The target was a bacterial four-helix bundle protein: MDKPHKSLETWQQSMLLVKMVYQMTAQFSREEVYGLSSQMRRAAVSIPSNIAEGVARGTSREYLRFLNIARGSLSELDTQVEISAMLAYVQADCCLFGQVDKVGKLLSGLHRKIAKKVHDDE

The starting design was a 69-residue minibinder: SERAKLKKQKAALRKLIKQIIRKAKDSPKLVKDLNELLKRAAKVEDQEQIMKVVLRLIELQEELVRKAQ

In silico complex, binder last:
């Protein structure tokens, strides 16, 4: 099976982000777990899933649409990581903030690249 | 103590809600819902109420993200 999304640094780093979110939320106590951990995991998984879906679509416009969904999911996760830190469910210096920022920069760069391709093709 | 933990969590949650209100400024309905949530956050008395406010905030932030797409 051809899996072109796996060569993208953006996808690779978003998969690392998923791993980090699962590792961190596995440490939540029962009071902290109810609802928040499942939401964080859902938002995290959505990012690489939508990148892969966008790559698989037949047009750059559809690719941009799925990249925007991934960017939205990253924004949701960013807020949820901030909530976790503010409520002391995770340490304030946790590495999740850095990885969210890294994925955000990569995702924005990819979006700009595809948006330019759409514009050039018009 | 549990009361001190709750007080710190309440303050932090209210601060985050205010930050999200600023991001929602172009959506009057979302601003209204977030302000109602901010008032509710001021009245939380236990961890269950904290989590209910958190889950509502996540729901409103999802709506904010959808409107931006």
């Amino acid at each position: 099976m051809d899996k072109p999304h796996k060569s993208l640094e953006t996808w690779q780093q978003s998969m690392l982000l998923v791993k980090m979110v699962y590792q961190m939320t596995a440490q939540f106590s029962r009071e902290e777990v109810y609802g928040l951990s499942s939401q964080m995991r859902r938002a995290a998984v959505s990012i690489p899933s939508n990148i892969a879906e966008g790559v698989a679509r037949g047009t750059s416009r559809e690719y941009l649409r799925f990249l925007n969904i991934a960017r939205g999911s990253l924004s949701e996760l960013d807020t949820q990581v901030e909530i976790s830190a503010m409520l002391a469910y995770v340490q304030a210096d946790c590495c999740l903030f850095g990885q969210v920022d890294k994925v955000g920069k990569l995702l924005s760069g990819l979006h700009r690249k595809i948006a330019k391709k759409v514009h050039d093709d018009e | 103590s549990e009361r001190a933990k709750l007080k710190k969590q309440k303050a932090a949650l209210r601060k985050l809600i205010k930050q999200i209100i600023r991001k929602a400024k172009d959506s009057p309905k979302l601003v209204k819902d977030l302000n109602e949530l901010l008032k509710r956050a001021a009245k939380v008395e236990d961890q269950e109420q904290i989590m209910k406010v958190v889950l509502r905030l996540i729901e409103l932030q999802e709506e904010l993200v959808r409107k931006a797409q």

The site was a mostly helical surface of the target, formed by residues from E32 to R42 and from N68 to Y89. In the starting design, binder helix 1 lay against target I83, M86 and L87. Binder helix 3 ran from target E32, L36 and Y89, past a polar patch around Q39, R42 and E76, to G72, with the binder's C-terminus reaching target N68. All structures and binding effects described here were computed, not measured.

Trial 1, V65A, was predicted to weaken binding. Binder V65, near the end of helix 3, had rested on target G72. A glycine leaves room on a helix surface that valine can plausibly fill better than alanine, but the variant could not be placed reliably, so its contacts were unknown. The starting design was kept.

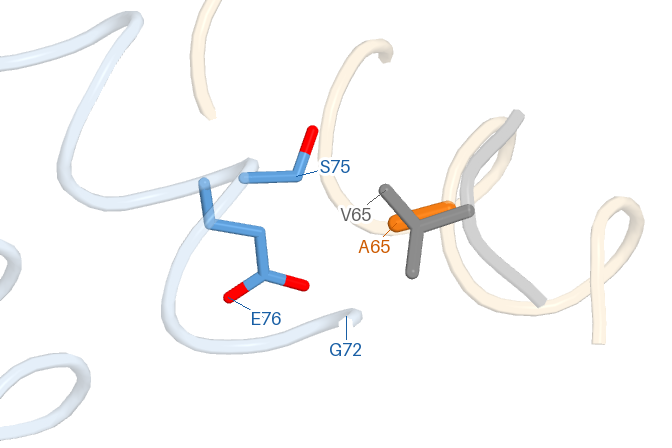
V65A near target G72, S75 and E76, with the old side chain in gray, the new one in orange and target residues in blue. Here and below, any dashes link polar atoms that lie close in one sampled model; the text follows the consensus of the predictions, so the two can differ.

In trial 2, L16I ranked higher and became the best design so far. The leucine, on binder helix 1, had contacted target I83 and M86; isoleucine kept both and also reached E82. Elsewhere, binder I50 settled against target L87, and V65 took over from E62 in packing against target E76. Since the two isomers are similarly hydrophobic, the gain probably came from shape and a small adjustment of the interface.

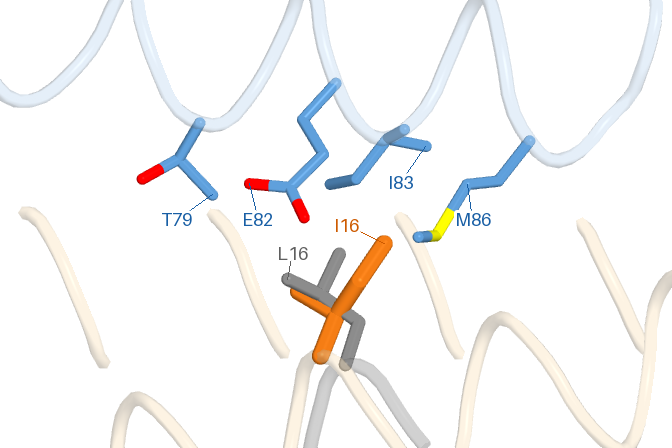
L16I with target T79, E82, I83 and M86.

Trial 3 introduced E62R, which was predicted to strengthen binding and was carried forward. Binder E62 had formed a salt bridge with target R42, but sat close to the like charge of target E76. Arginine reversed this arrangement, lying against E76 in a salt bridge while approaching the positive R42, and it added a hydrogen bond to target Q39. Binder V65 lost its contact with E76. Either charge met some repulsion here, but pairing with E76 and Q39 appeared to be the better compromise.

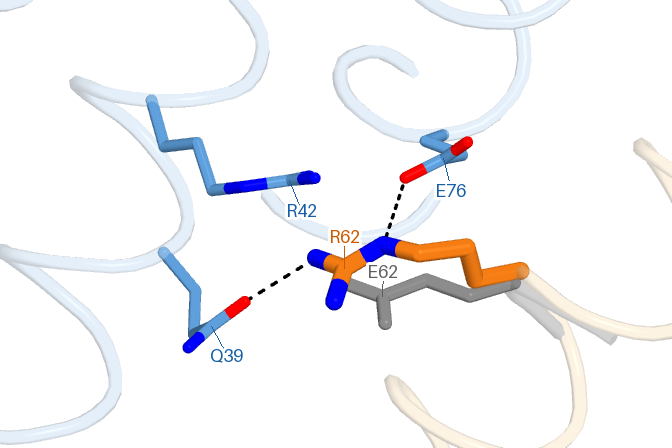
E62R with target Q39, R42 and E76.

Trial 4, L13K/I16V, was predicted to bind far worse and was dropped. Binder L13 had made no consistent contact with the target, whereas I16 had lain against target I83 and M86. The variant had no dependable placement. Lysine may have disturbed the binder's own hydrophobic packing, or the shorter valine may have left a gap at the interface; the two effects could not be separated.

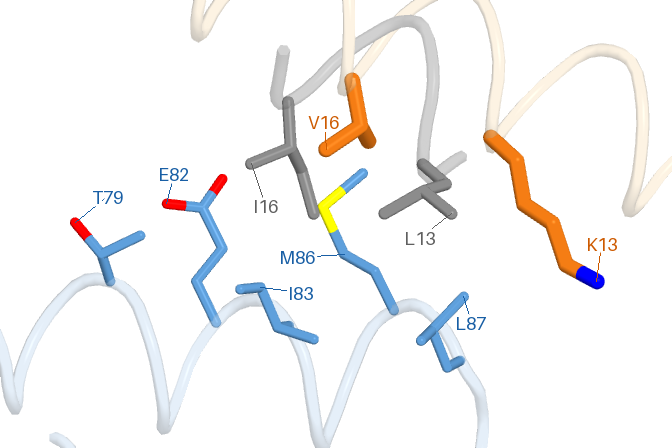
L13K/I16V laid onto the earlier design's pose, with target T79, E82, I83, M86 and L87.

With I50Y in trial 5, the design ranked far lower, so isoleucine stayed. Binder I50, on helix 3, had only grazed target L87 and Y89, and the model gave no trustworthy arrangement for the tyrosine variant. Such light contacts did not explain so large a loss, although there may have been no room for an aromatic ring.

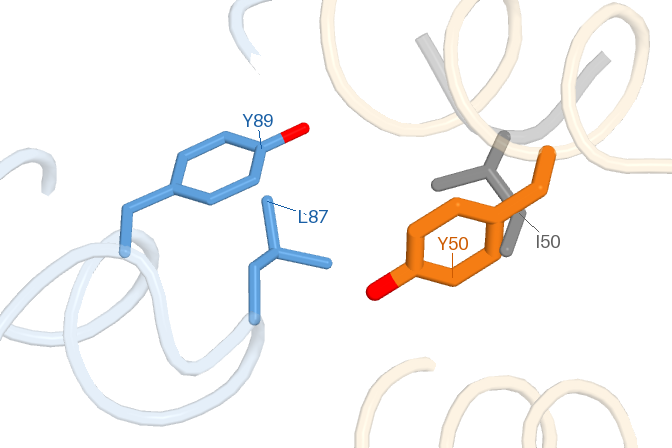
I50Y with target L87 and Y89.

Trial 6 repeated V65A, now on the L16I/E62R background, and it was predicted to be strongly deleterious. Where valine had covered target G72, alanine made no lasting contact, and binder Q69 lost its hydrogen bond to the backbone of target N68. This suggested that V65, which was retained, helped hold the binder's C-terminal end against the target.

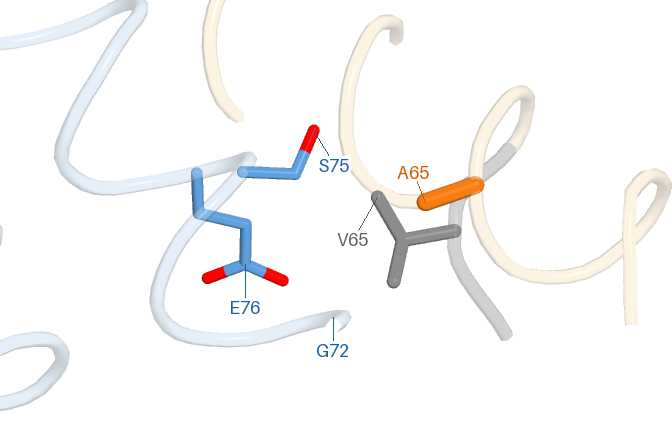
V65A with target G72, S75 and E76.

In trial 7, R62D was predicted to weaken binding greatly and was discarded. Aspartate gave up the arginine's hydrogen bond to target Q39, along with its packing and salt bridge with E76, leaving just a negative charge near that glutamate. Unlike the original binder E62, it made no compensating salt bridge with target R42, presumably because it was too short.

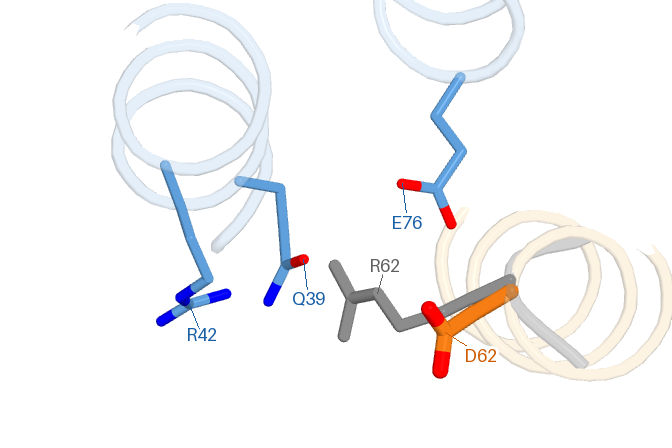
R62D with target Q39, R42 and E76.

I16A, in trial 8, ranked lower and was not kept. Binder I16 had fitted against target I83 and M86, which alanine scarcely reached. A methyl group was probably too small to cover this hydrophobic patch.

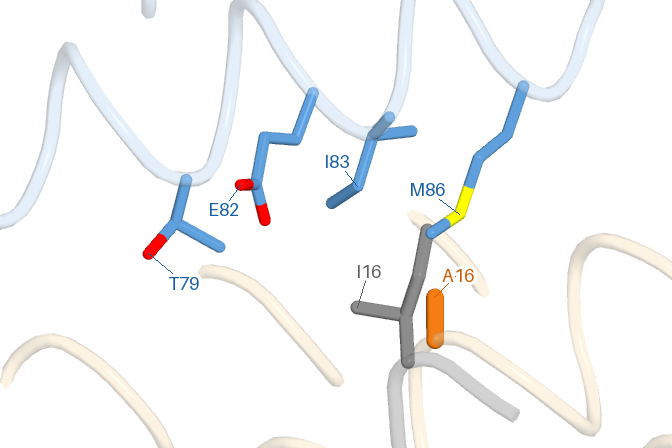
I16A with target T79, E82, I83 and M86.

Trial 9, K15R, was predicted to be beneficial and joined L16I/E62R in the best design so far. The lysine, on binder helix 1, had only brushed target M86, and the arginine had no persistent partner on the target. Binder Q9 also lost its hydrogen bond to the backbone of target L87. The contacts did not account for the improvement.

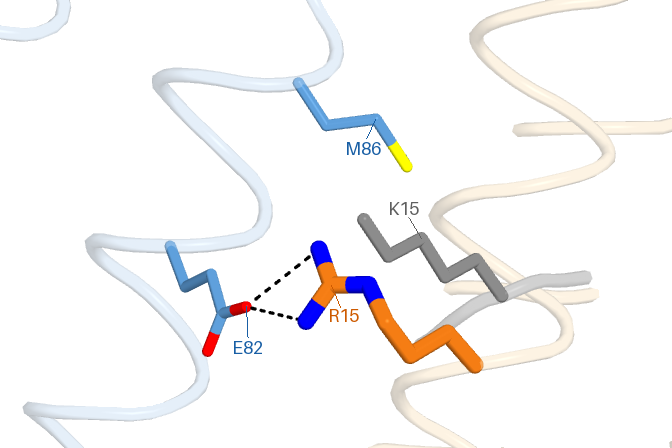
K15R with target E82 and M86.

The V65P variant of trial 10 was predicted to bind far worse and was set aside. Proline did not maintain the valine's contact with target G72, and binder Q69 came away from target I69, although binder I50 gained a contact with target L87. Proline lacks the amide hydrogen needed for helical hydrogen bonding, so distortion of helix 3 may have compounded the lost packing.

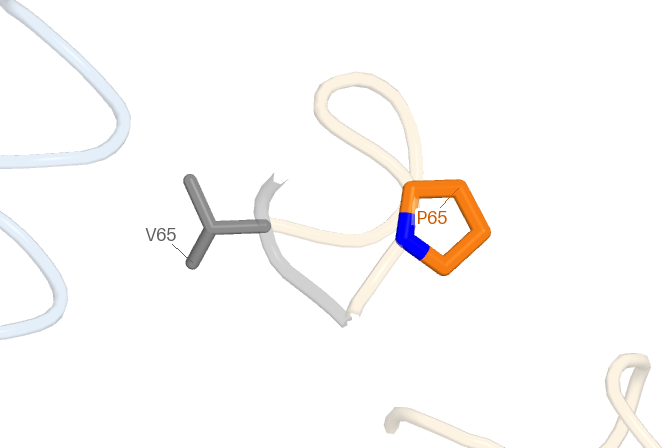
V65P with the old binder laid onto the new pose and no target residue close enough to be drawn.

Trial 11 made the double replacement Q19K/L64V, which ranked higher, and both changes were carried forward. On binder helix 1, Q19 had made only glancing contact with target E82, whereas lysine formed a salt bridge with it. On helix 3, neither leucine nor valine at position 64 engaged the target consistently. The new charge pair was an attractive explanation, but neither replacement was tested alone, so the gain could be assigned only to the two together.

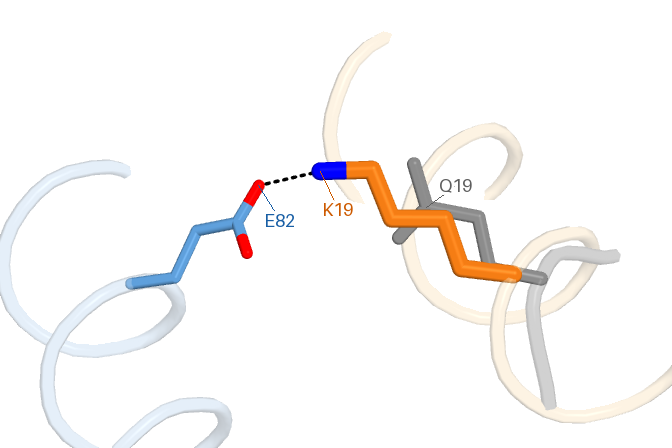
Q19K with target E82.

In trial 12, R62H was predicted to be neutral, and arginine remained in place. Histidine lost the hydrogen bond to target Q39 and the salt bridge with E76, but it still lay against E76 and hydrogen-bonded to it. The arginine's contact and charge conflict with target R42 disappeared, and binder V65 regained contact with E76. These changes seemed to balance, suggesting that a good polar partner for E76 did not need a full positive charge.

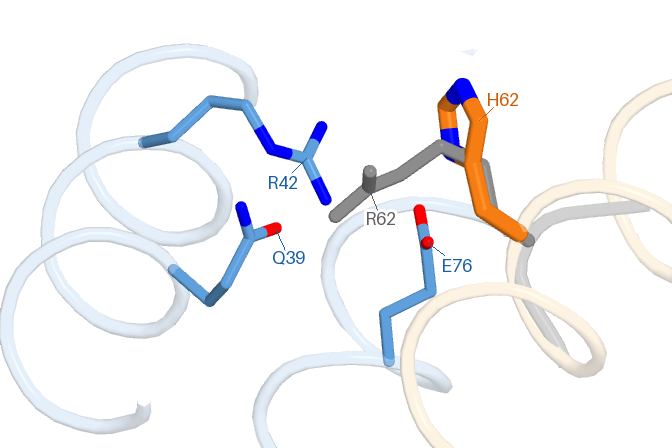
R62H with target Q39, R42 and E76.

Trial 13, L13V, ranked far lower and was rejected. In the best design so far, binder L13 now sat against target M86. Valine only skimmed target L87, and binder Q9 lost its own contact with M86. The shorter, beta-branched side chain, which is also less favorable in a helix, may have changed how this part of helix 1 was seated.

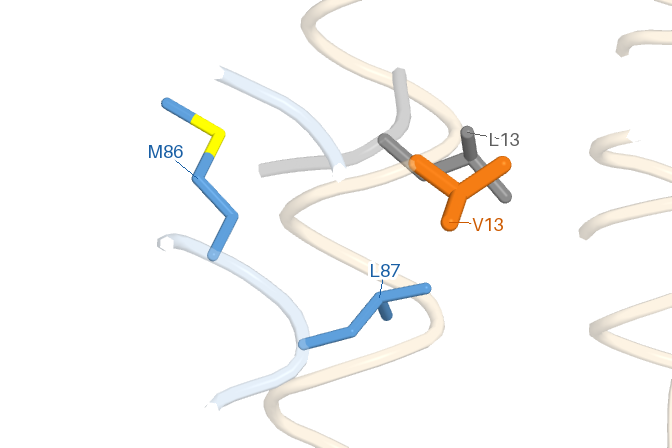
L13V with target M86 and L87.

R62W followed in trial 14 and was predicted to be highly deleterious, leaving the best design so far unchanged. Tryptophan made only marginal contact with target Q39 and E76, in place of the arginine's hydrogen bond and salt bridge. Binder I58 shifted from target Q80 to L36, and binder V65 picked up target E76. The large, rigid ring apparently could not make the polar interactions open to arginine or histidine.

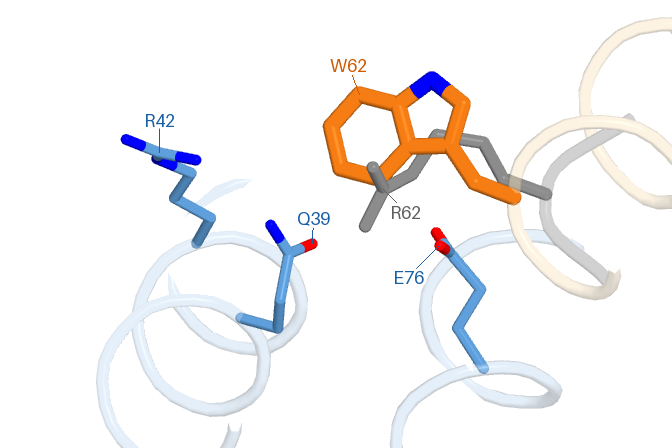
R62W with target Q39, R42 and E76.

In trial 15, L55T ranked about level with the best design so far and was not adopted. Binder L55 had lain over target G35, in a loop, while threonine found no regular contact. Nearby, binder M51 moved from target Y89 to L87. Either the G35 contact contributed little or this rearrangement made up for it.

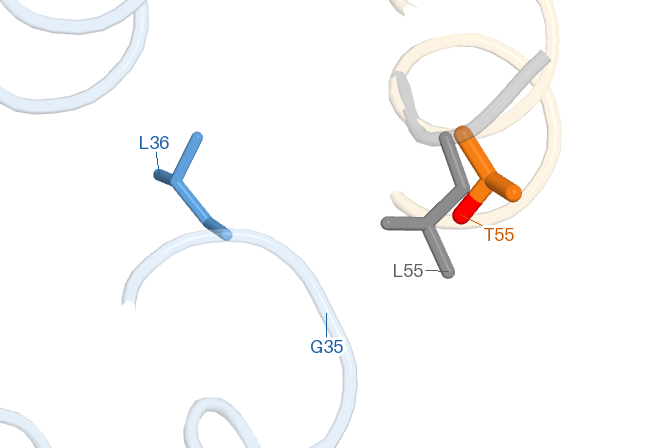
L55T with target G35 and L36.

Trial 16, R14E, was predicted to leave binding essentially unchanged, and arginine was retained. Neither side chain at this helix 1 position had a stable contact with the target, which probably explained why even a charge reversal was tolerated.

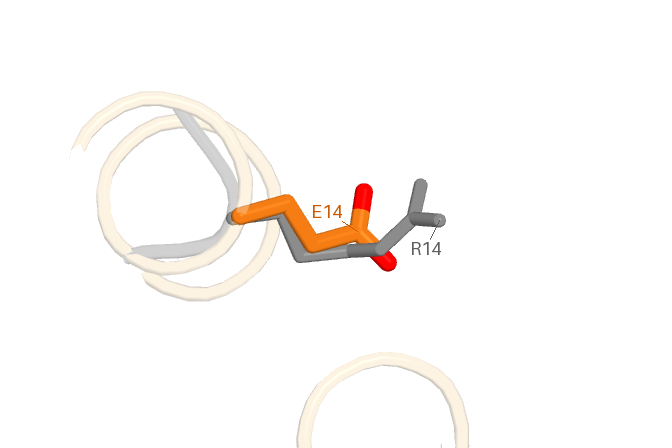
R14E, with no target residue close enough to be drawn.

The I16R replacement in trial 17 was predicted to weaken binding severely and was dropped. Binder I16 had been nestled against target E82 and I83. Arginine instead formed salt bridges with target D78 and E82, and both touched and hydrogen-bonded to T79. Meanwhile, binder K19 lost its salt bridge with E82, and binder Q9 lost contact with target M86. The new polar interactions apparently could not repay the lost hydrophobic packing, and R16 may have competed with K19 for E82.

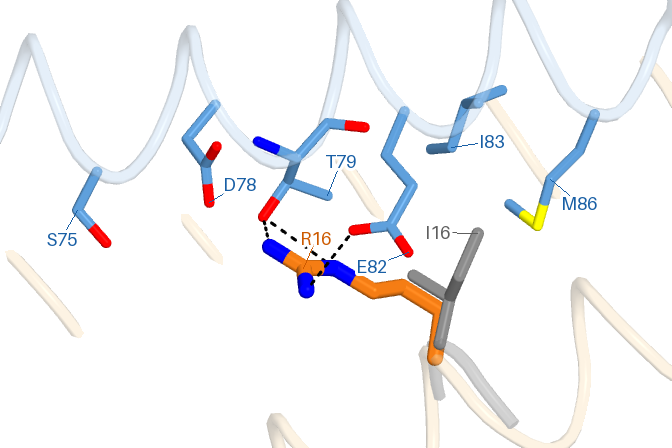
I16R with target S75, D78, T79, E82, I83 and M86.

In trial 18, I58E was predicted to bind far worse, and isoleucine was kept. Binder I58 had been seated against target Q39 and Q80, while glutamate made only faint contact with these and with L36 and I83. Its helix 3 neighbors also rearranged: M51 left target Y89 for Y34 and L87, L55 left target G35 for Y34, and R62 lost its hydrogen bond to target Q39. Although the target glutamines are polar, they seemed to serve here as a packing surface, where a carboxylate would shed water without gaining a countercharge.

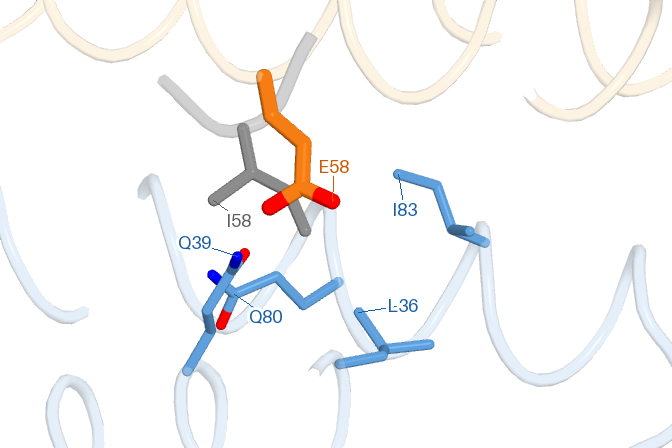
I58E with target L36, Q39, Q80 and I83.

The best design overall carried K15R/L16I/Q19K/E62R/L64V, ranked far higher than the start and had a confidently predicted interface: SERAKLKKQKAALRRIIKKIIRKAKDSPKLVKDLNELLKRAAKVEDQEQIMKVVLRLIELQREVVRKAQ

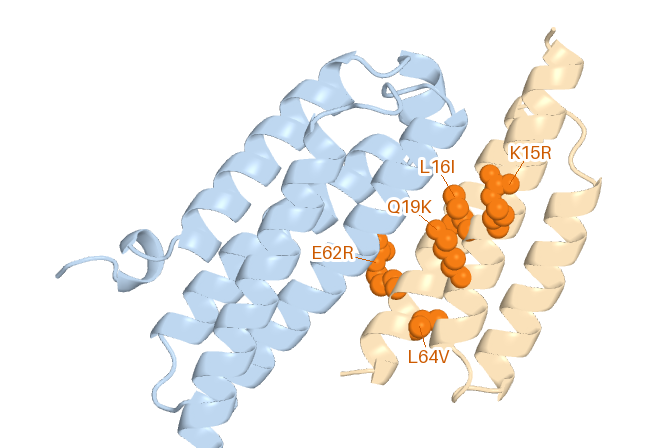
The whole final complex, with the target in pale blue, the binder in pale orange and side chains that differ from the start as orange spheres.

Taken together, the predictions favored a binder that covered target I83 and M86 with aliphatic side chains and offered polar partners to the nearby glutamates. On binder helix 1, this meant leucine at 13 and isoleucine at 16, where leucine, alanine and arginine all ranked lower. Lysine at 19 paired with target E82, though it was favored only in combination with V64. Arginine at 15 was preferred for no evident structural reason.

On helix 3, the predictions favored isoleucine at 58 against target Q39 and Q80, valine at 65 over target G72, and arginine or histidine at 62 to engage target E76. Binder Q9, A12, M51, V54 and Q69 also lined the modelled interface, as did Q61 with its hydrogen bonds to target T79 and the S75 backbone, but none of these was varied. Positions 14 and 55 each tolerated the replacement tried. The changes to avoid, by these predictions, were smaller side chains at 13, 16 or 65, a charge at 16 or 58, an acid or tryptophan at 62, tyrosine at 50, and proline at 65.